Tuning a nanobody against a DUF2750 protein

The target is a DUF2750 domain-containing protein from Flavobacteriaceae.

Target sequence: MHEKKYQNIIELNNAERYDYLIRKVADFETIYLIYEKFWQMSTSDINGIECILVFPEKNFAQEHIKLEKSKSVKKKDLYKFINWLEKDKSNKLNLAVFPNQNNEARIVNSSELKNDLLNECEQYE

Starting nanobody, numbered sequentially rather than by an antibody scheme: QVQLVETGGGLVQPGGSLRLSCTASGYTIDDDFMNWVRQAPGKGLEWLSGIDGDFGFIYYVDSVKGRFTISRDNAKNTLYLQMNSLQPDDTAVYFCARAEGITDSPEYFDYWGQGTQVTVSS

Predicted structure:
């Protein structure tokens, strides 16, 4: 990852980083999540809301947690992730999409994120 | 035959701890949403906590967050609930239950154990 590319992307606003994530994960068919312990998904407080953090690329996720020794980044298959969102029948999950270094992000529920991901994936076929 | 069997209930003093176990037979719990639910005397079902096998998401009702810990041991096909700082209003029959998807609504749970009694009394 080139440092200039990183800075240009992380400085985008919440809506622009959201759109960036949708395009990137649909293109590469992978998404990056934060874990505590080797198997437990991590959550973070974003504007008073407990959220799952999602990232488009490994380096953005790693930089976000660089000072948190107990956390790790895991790559997940996008379609397994979409199927998982589909299983959230009560829309219980809150997802903070591509937070910047100030913990700012667009927050969406499972239905909204699933629909945007599926719509973008159809454009690549 | 799918069976869920809870164990580990009993009588405990206020402030005490118990660890409940739920062992599955006839299927493997590692991909399911596994849950703990309780029913106090004369009350409805109250969802307490759930754990997702696919992505490892863990969630709790606010009243038990920080006191109860859900976990699983896939090698033993067993779900656990560690209950600390128990109070008399935690007295209930405790059930483990499975759902196909993430939910805190017991009407969507398709497999249920028979329950184990927890009594917190001074």
């Amino acid at each position: 990852m080139h440092e200039k590319k990183y800075q240009n992307i992380i400085e985008l606003n919440n809506a622009e980083r959201y759109d960036y994530l949708i395009r990137k994960v649909a293109d590469f068919e992978t998404i990056y999540l934060i874990y505590e312990k080797f198997w437990q998904m991590s959550t973070s407080d974003i504007n008073g809301i407990e959220c799952i953090l999602v990232f488009p690329e490994k380096n953005f996720a790693q930089e976000h947690i660089k000072l948190e020794k107990s956390k790790s980044v895991k790559k997940k298959d996008l379609y397994k992730f979409i199927n998982w969102l589909e299983k959230d029948k009560s829309n219980k999950l809150n997802l903070a999409v591509f937070p910047n270094q100030n913990n700012e992000a667009r927050i969406v529920n499972s239905s909204e994120l699933k629909n945007d991901l599926l719509n973008e994936c159809e454009q690549y076929e | 035959q799918v069976q869920l069997v809870e164990t580990g209930g009993g009588l405990v003093q206020p402030g005490g701890s118990l660890r409940l176990s739920c062992t599955a037979s006839g299927y493997t719990i590692d991909d399911d949403f596994m849950n703990w639910v309780r029913q106090a005397p004369g009350k409805g079902l109250e969802w307490l906590s759930g754990i997702d096998g696919d992505f490892g998401f863990i969630y709790y009702v606010d009243s038990v967050k920080g006191r109860f810990t859900i976990s699983r041991d896939n090698a033993k096909n067993t779900l656990y609930l560690q209950m600390n700082s128990l109070q008399p209003d935690d007295t209930a029959v405790y059930f483990c239950a499975r759902a196909e998807g993430i939910t805190d609504s017991p009407e969507y749970f398709d497999y249920w154990g028979q329950g184990t009694q927890v009594t917190v009394s001074s």

Every structure and binding outcome here comes from prediction, and nothing has been measured.

The first mutant changes three neighbours in the nanobody's CDR2 loop: F to Y at position 55, G to S at position 56 and F to N at position 57. It comes out far behind the starting design in the prediction. Originally, F55 nestles among the target's L33, M41, K76, K80, F81 and W84, while F57 lies against M41, I52, W84 and L93. Between them, G56 makes a backbone hydrogen bond with the target's M41. The mutant cannot be placed reliably on the target. Putting polar groups on such a greasy surface is a plausible cause, though no single mutation can be blamed.

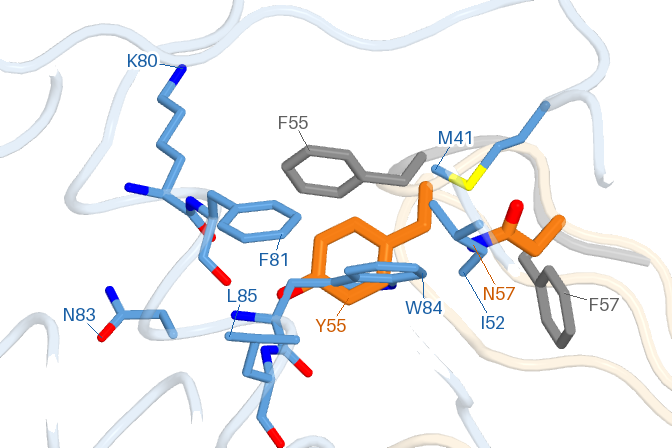
F to Y at position 55 and F to N at position 57, overlaid on the starting pose, with old side chains in gray, new ones in orange and target residues, including M41, I52, F81 and W84, in blue. Each close-up shows one of several predicted models, with close polar atoms joined by dashes; the text goes by what most predictions agree on, which may be fewer bonds.

G to D at position 101, in CDR3, is expected to reduce affinity relative to the starting design. The glycine only grazes the target's K87, whereas aspartate rests against both K87 and K89. An acid beside two lysines looks attractive, but the nanobody's I102 loses contact with the target's L93, and its T103 loses a hydrogen bond to the target's S90. The local gain seems to be outweighed by the cost further along the loop.

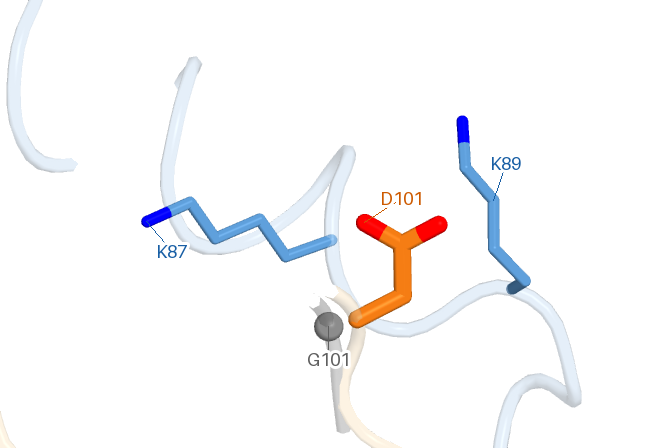
G to D at position 101, beside the target's K87 and K89.

The next mutant combines F to M at position 57, Y to H at position 59 and G to E at position 101. Predicted binding is far weaker than for the starting design. A flexible chain replaces the F57 ring on the hydrophobic patch, a smaller ring replaces the Y59 that leans on the target's K92, and an acid enters CDR3. No dependable bound arrangement emerges, so there are no new contacts to show which change matters most.

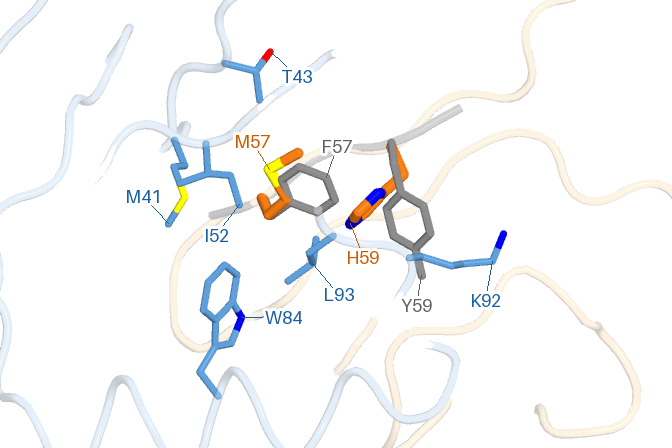
F to M at position 57 and Y to H at position 59, with the target's M41, I52, W84, K92 and L93.

With D to M at position 104, the nanobody underperforms the starting design in silico. D104, in CDR3, forms a salt bridge with the target's K92. Methionine has no charge to offer and finds no lasting partner. The nanobody's I102 also comes off the target's W84, and the hydrogen bond from T103 to the target's S90 disappears, suggesting that the aspartate helps hold its neighbours in place.

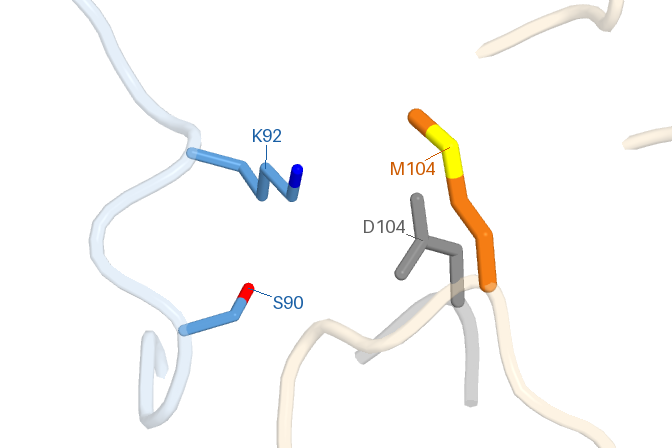
D to M at position 104, near the target's S90 and K92.

In CDR1, F to T at position 33 comes out ahead in the prediction and becomes the best design so far. F33 rests against the target's K87, while the smaller threonine makes no consistent contact. The gains appear in CDR3. There, I102 gives up contact with the target's D88 but adds a backbone hydrogen bond with S90, and the nanobody's D104 gains backbone and side-chain hydrogen bonds to the same serine. Removing the bulky ring may let CDR3 settle more closely against this target loop.

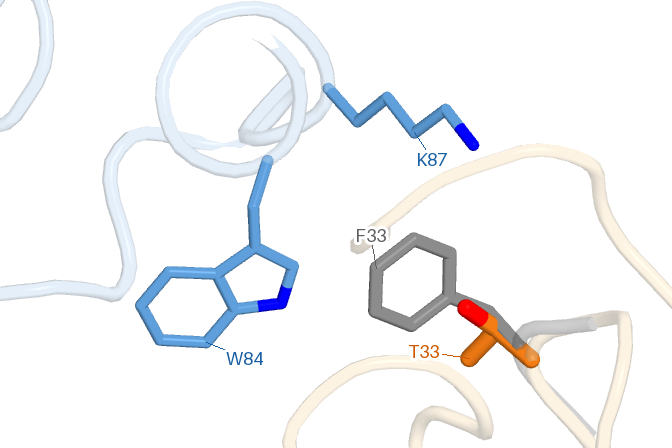
F to T at position 33, with the target's W84 and K87.

With T33 carried forward, the next mutation is F to W at position 57, and predicted binding is weaker. Tryptophan keeps the phenylalanine's contacts with the target's M41, I52, W84 and L93, trading T43 for K92. The nanobody's I51, I58 and S71 also pick up contact with the target's W39. However, the newly acquired hydrogen bonds between CDR3 and the target's S90 vanish. The larger ring may favor packing on one side of the interface at the expense of more valuable bonds on the other, and F57 stays.

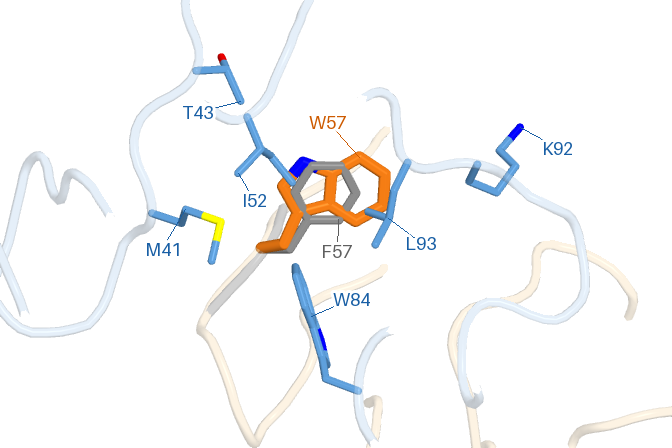
F to W at position 57, among the target's M41, T43, I52, W84, K92 and L93.

Next door, G to F at position 56 is expected to enhance affinity, and it joins T33 in the best design so far. The backbone hydrogen bond with the target's M41 survives, and the new ring makes no steady contact of its own. The only addition is that the nanobody's D54 now sits against the target's W84. The contacts explain little here, although replacing a flexible glycine could steady CDR2 in a useful shape.

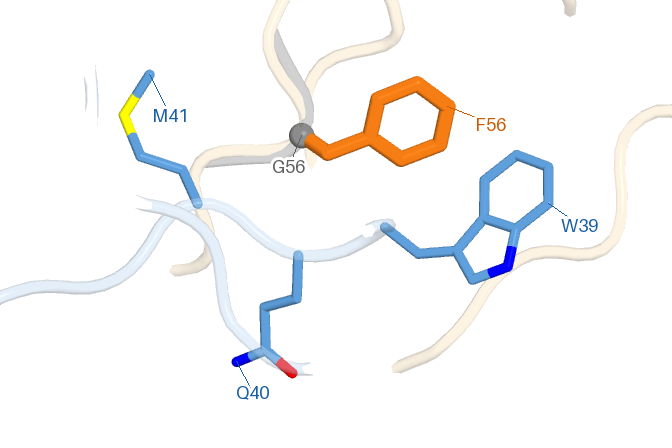
G to F at position 56, alongside the target's W39, Q40 and M41.

Three mutations are then added together: T to S at position 28, E to K at position 100 and G to D at position 101. This mutant falls far behind the best design so far in the prediction. Beforehand, T28 in CDR1 has no stable contact with the target, and E100 and G101 only brush its K87 and K89. Afterwards, the nanobody has no trustworthy placement. Such light contacts do not explain so large a drop.

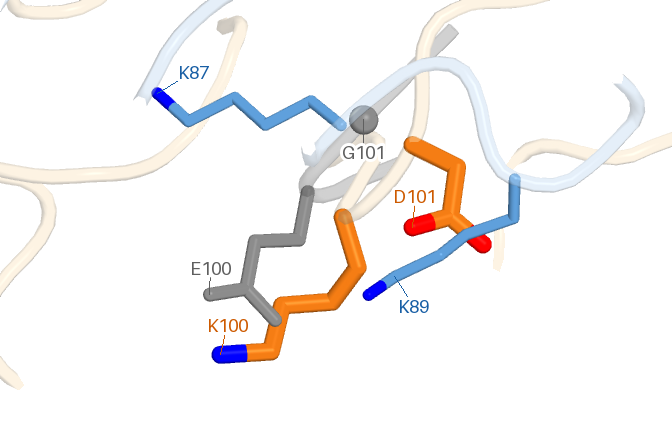
E to K at position 100 and G to D at position 101, with the target's K87 and K89.

Changing S to D at position 105 gives a mutant that underperforms the best design so far in silico. The serine skims the target's S90. Aspartate loses even that, and the nanobody's I102 no longer rests on the target's K92. Although this part of the target is rich in lysine, extra negative charge is apparently not enough when the acid finds no partner.

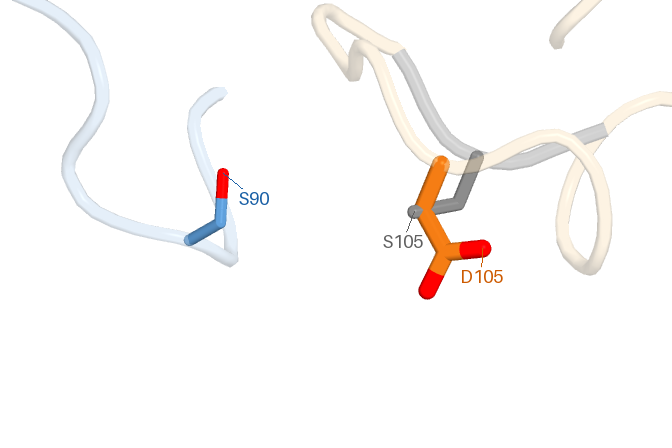
S to D at position 105, near the target's S90.

On its own, E to K at position 100 leaves predicted binding about the same, and it is not kept. Glutamate lightly touches the target's K87 and K89, and lysine lightly touches only K87. Reversing a charge near two lysines might sound costly, but this position seems too loosely engaged for it to matter much.

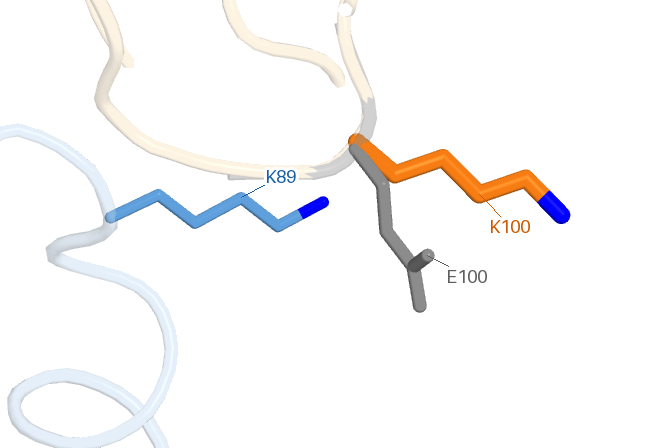
E to K at position 100, with the target's K89.

D to N at position 31, in CDR1, comes out about level with the best design so far in the prediction. Neither the acid nor its neutral amide counterpart holds a contact with the target, which fits the lack of effect. D31 stays.

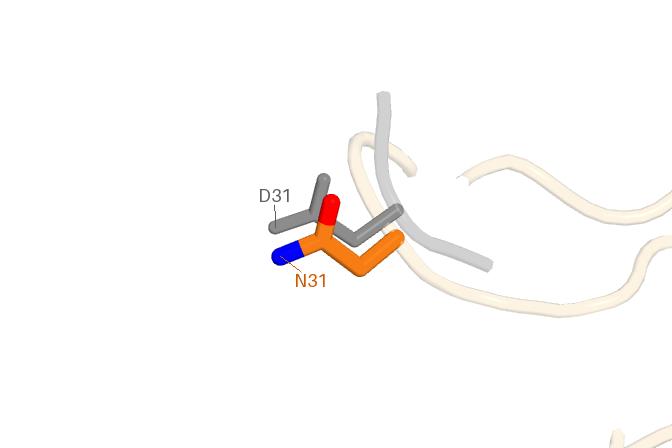
D to N at position 31, with no target residue close enough to be drawn.

G to D at position 101 returns as a single mutation, now on the design carrying T33 and F56. Expected affinity is essentially unchanged, so glycine remains. As before, the aspartate turns a glancing touch into closer contact with the target's K87 and K89, and the nanobody's I102 lets go of the target's L93. This time, though, T103 keeps its hydrogen bond and F57 gains contact with the target's K92. That may be why a mutation that costs the starting design is tolerated here.

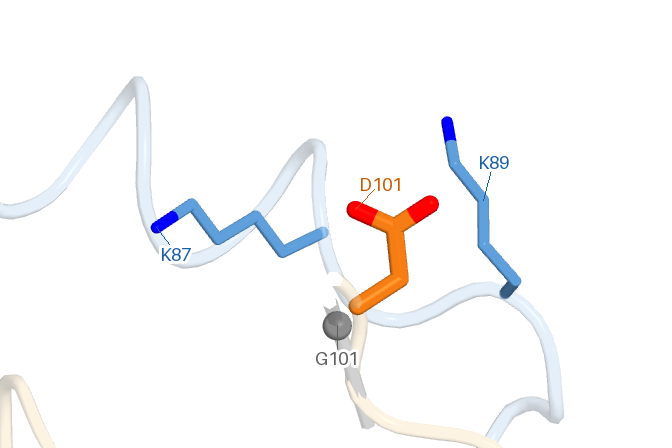
G to D at position 101, shown with the target's K87 and K89.

D to N at position 104 is expected to reduce affinity compared with the best design so far. The aspartate makes backbone and side-chain hydrogen bonds to the target's S90, and lies against K92 in a salt bridge. Asparagine, nearly the same shape but uncharged, only brushes those two residues. Together with the methionine result, this suggests that the negative charge helps anchor the position.

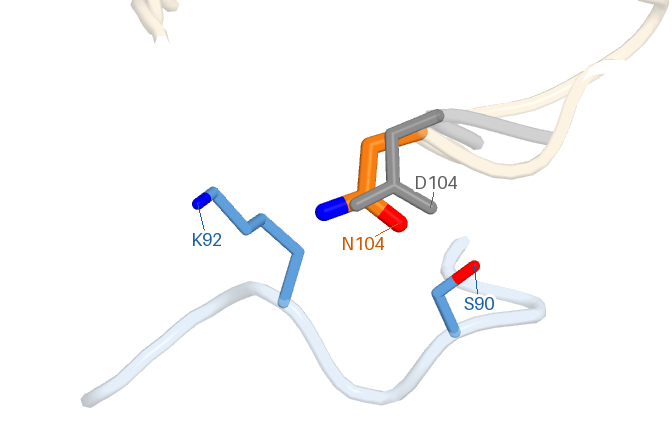
D to N at position 104, beside the target's S90 and K92.

Another mutant brings together I to S at position 58, E to K at position 100 and G to D at position 101. It outperforms the best design so far in silico, and all three mutations are carried forward. I58 lies against the target's Q40, which serine scarcely reaches. K100 only grazes the target's K87, while D101 settles against K87 and K89. The nanobody's F57 again gains the target's K92.

It is tempting to credit the serine, since the other two mutations are each neutral alone on this background. But it is not isolated here, and the same pair at positions 100 and 101 falls far behind in the prediction when accompanied by T to S at position 28. The gain can only be assigned to the combination.

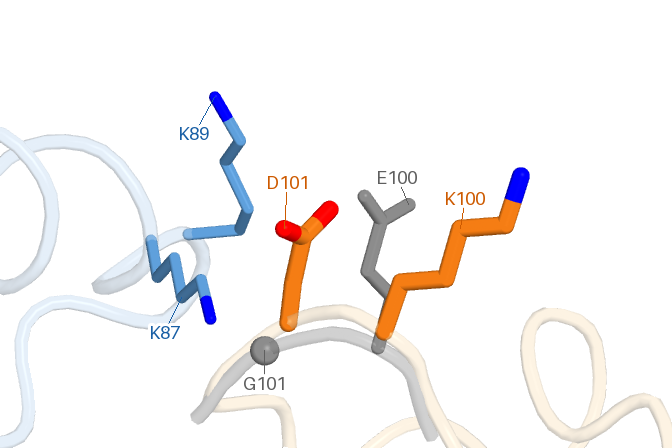
E to K at position 100 and G to D at position 101, next to the target's K87 and K89.

Next come F to I at position 55, T to F at position 103 and D to E at position 104, and predicted binding is weaker than for the best design so far. Isoleucine keeps most of F55's contacts but misses the target's L33. F103 trades threonine's hydrogen bond to the target's S90 for contact with D88, K92 and L93. E104, though still acidic, holds neither S90 nor K92. The whole nanobody shifts, gaining a few contacts through its D31 and D54 but losing hydrogen bonds to the target's M41 and W84. Any of the three mutations could contribute.

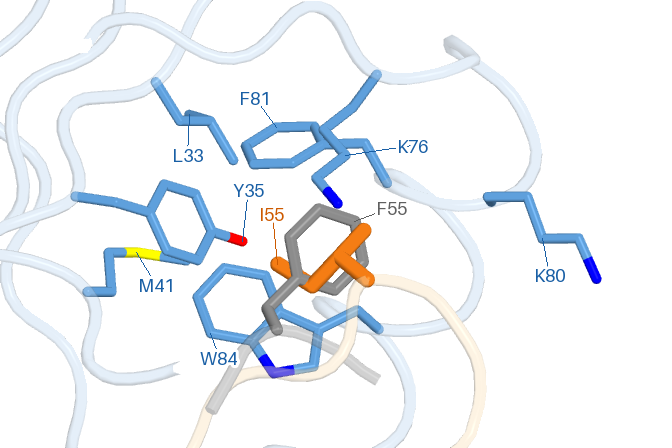
F to I at position 55, among the target's L33, Y35, M41, K76, K80, F81 and W84.

F to R at position 55 comes out far behind the best design so far in the prediction. Phenylalanine fills a pocket lined by the target's L33, M41, F81 and W84, with K76 and K80 alongside. With arginine, no reliable bound position is found. A positive charge is probably ill suited to a greasy site flanked by lysines.

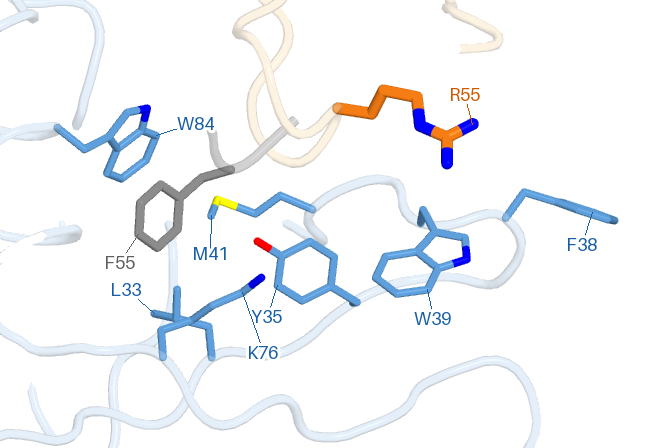
F to R at position 55, overlaid on the earlier design's pose, with the target's L33, Y35, M41, K76 and W84.

The best design overall carries T33, F56, S58, K100 and D101. It comes out far ahead of the starting nanobody in the prediction, and its interface is modelled with confidence.

Final sequence: QVQLVETGGGLVQPGGSLRLSCTASGYTIDDDTMNWVRQAPGKGLEWLSGIDGDFFFSYYVDSVKGRFTISRDNAKNTLYLQMNSLQPDDTAVYFCARAKDITDSPEYFDYWGQGTQVTVSS

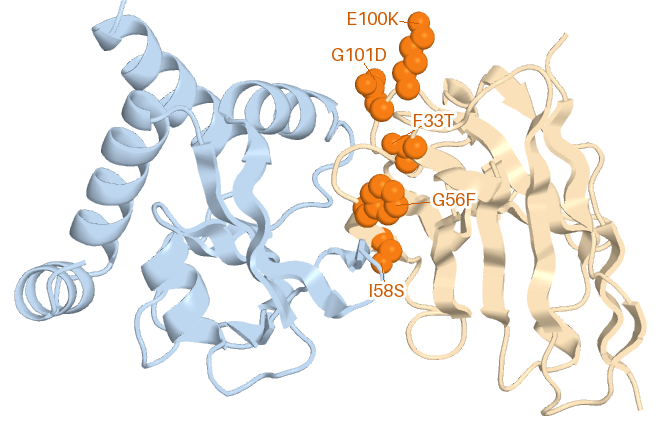
The whole final complex, with the target in pale blue, the nanobody in pale orange and the side chains that differ from the start as orange spheres.

Against this target, the predictions favor a binder with two anchors. In CDR2, phenylalanines at positions 55 and 57 cover the hydrophobic surface around the target's M41 and W84. They are supported by D52's hydrogen bond to the target's W84, D54's salt bridge with K87 and the backbone bond from position 56 to M41. In CDR3, hydrophobic I102 lies against the target's W84 and K92, T103 hydrogen-bonds to S90, and a short acid at position 104 holds both S90 and K92.

Around those anchors, the predictions prefer threonine to phenylalanine at position 33 and phenylalanine to glycine at position 56, and they favor S58, K100 and D101 as a set. They argue against arginine at position 55, a larger ring at position 57, removing the charge at position 104 and adding an acid at position 105. New contacts elsewhere do not appear to repay the loss of CDR3's hydrogen bonds to the target's S90.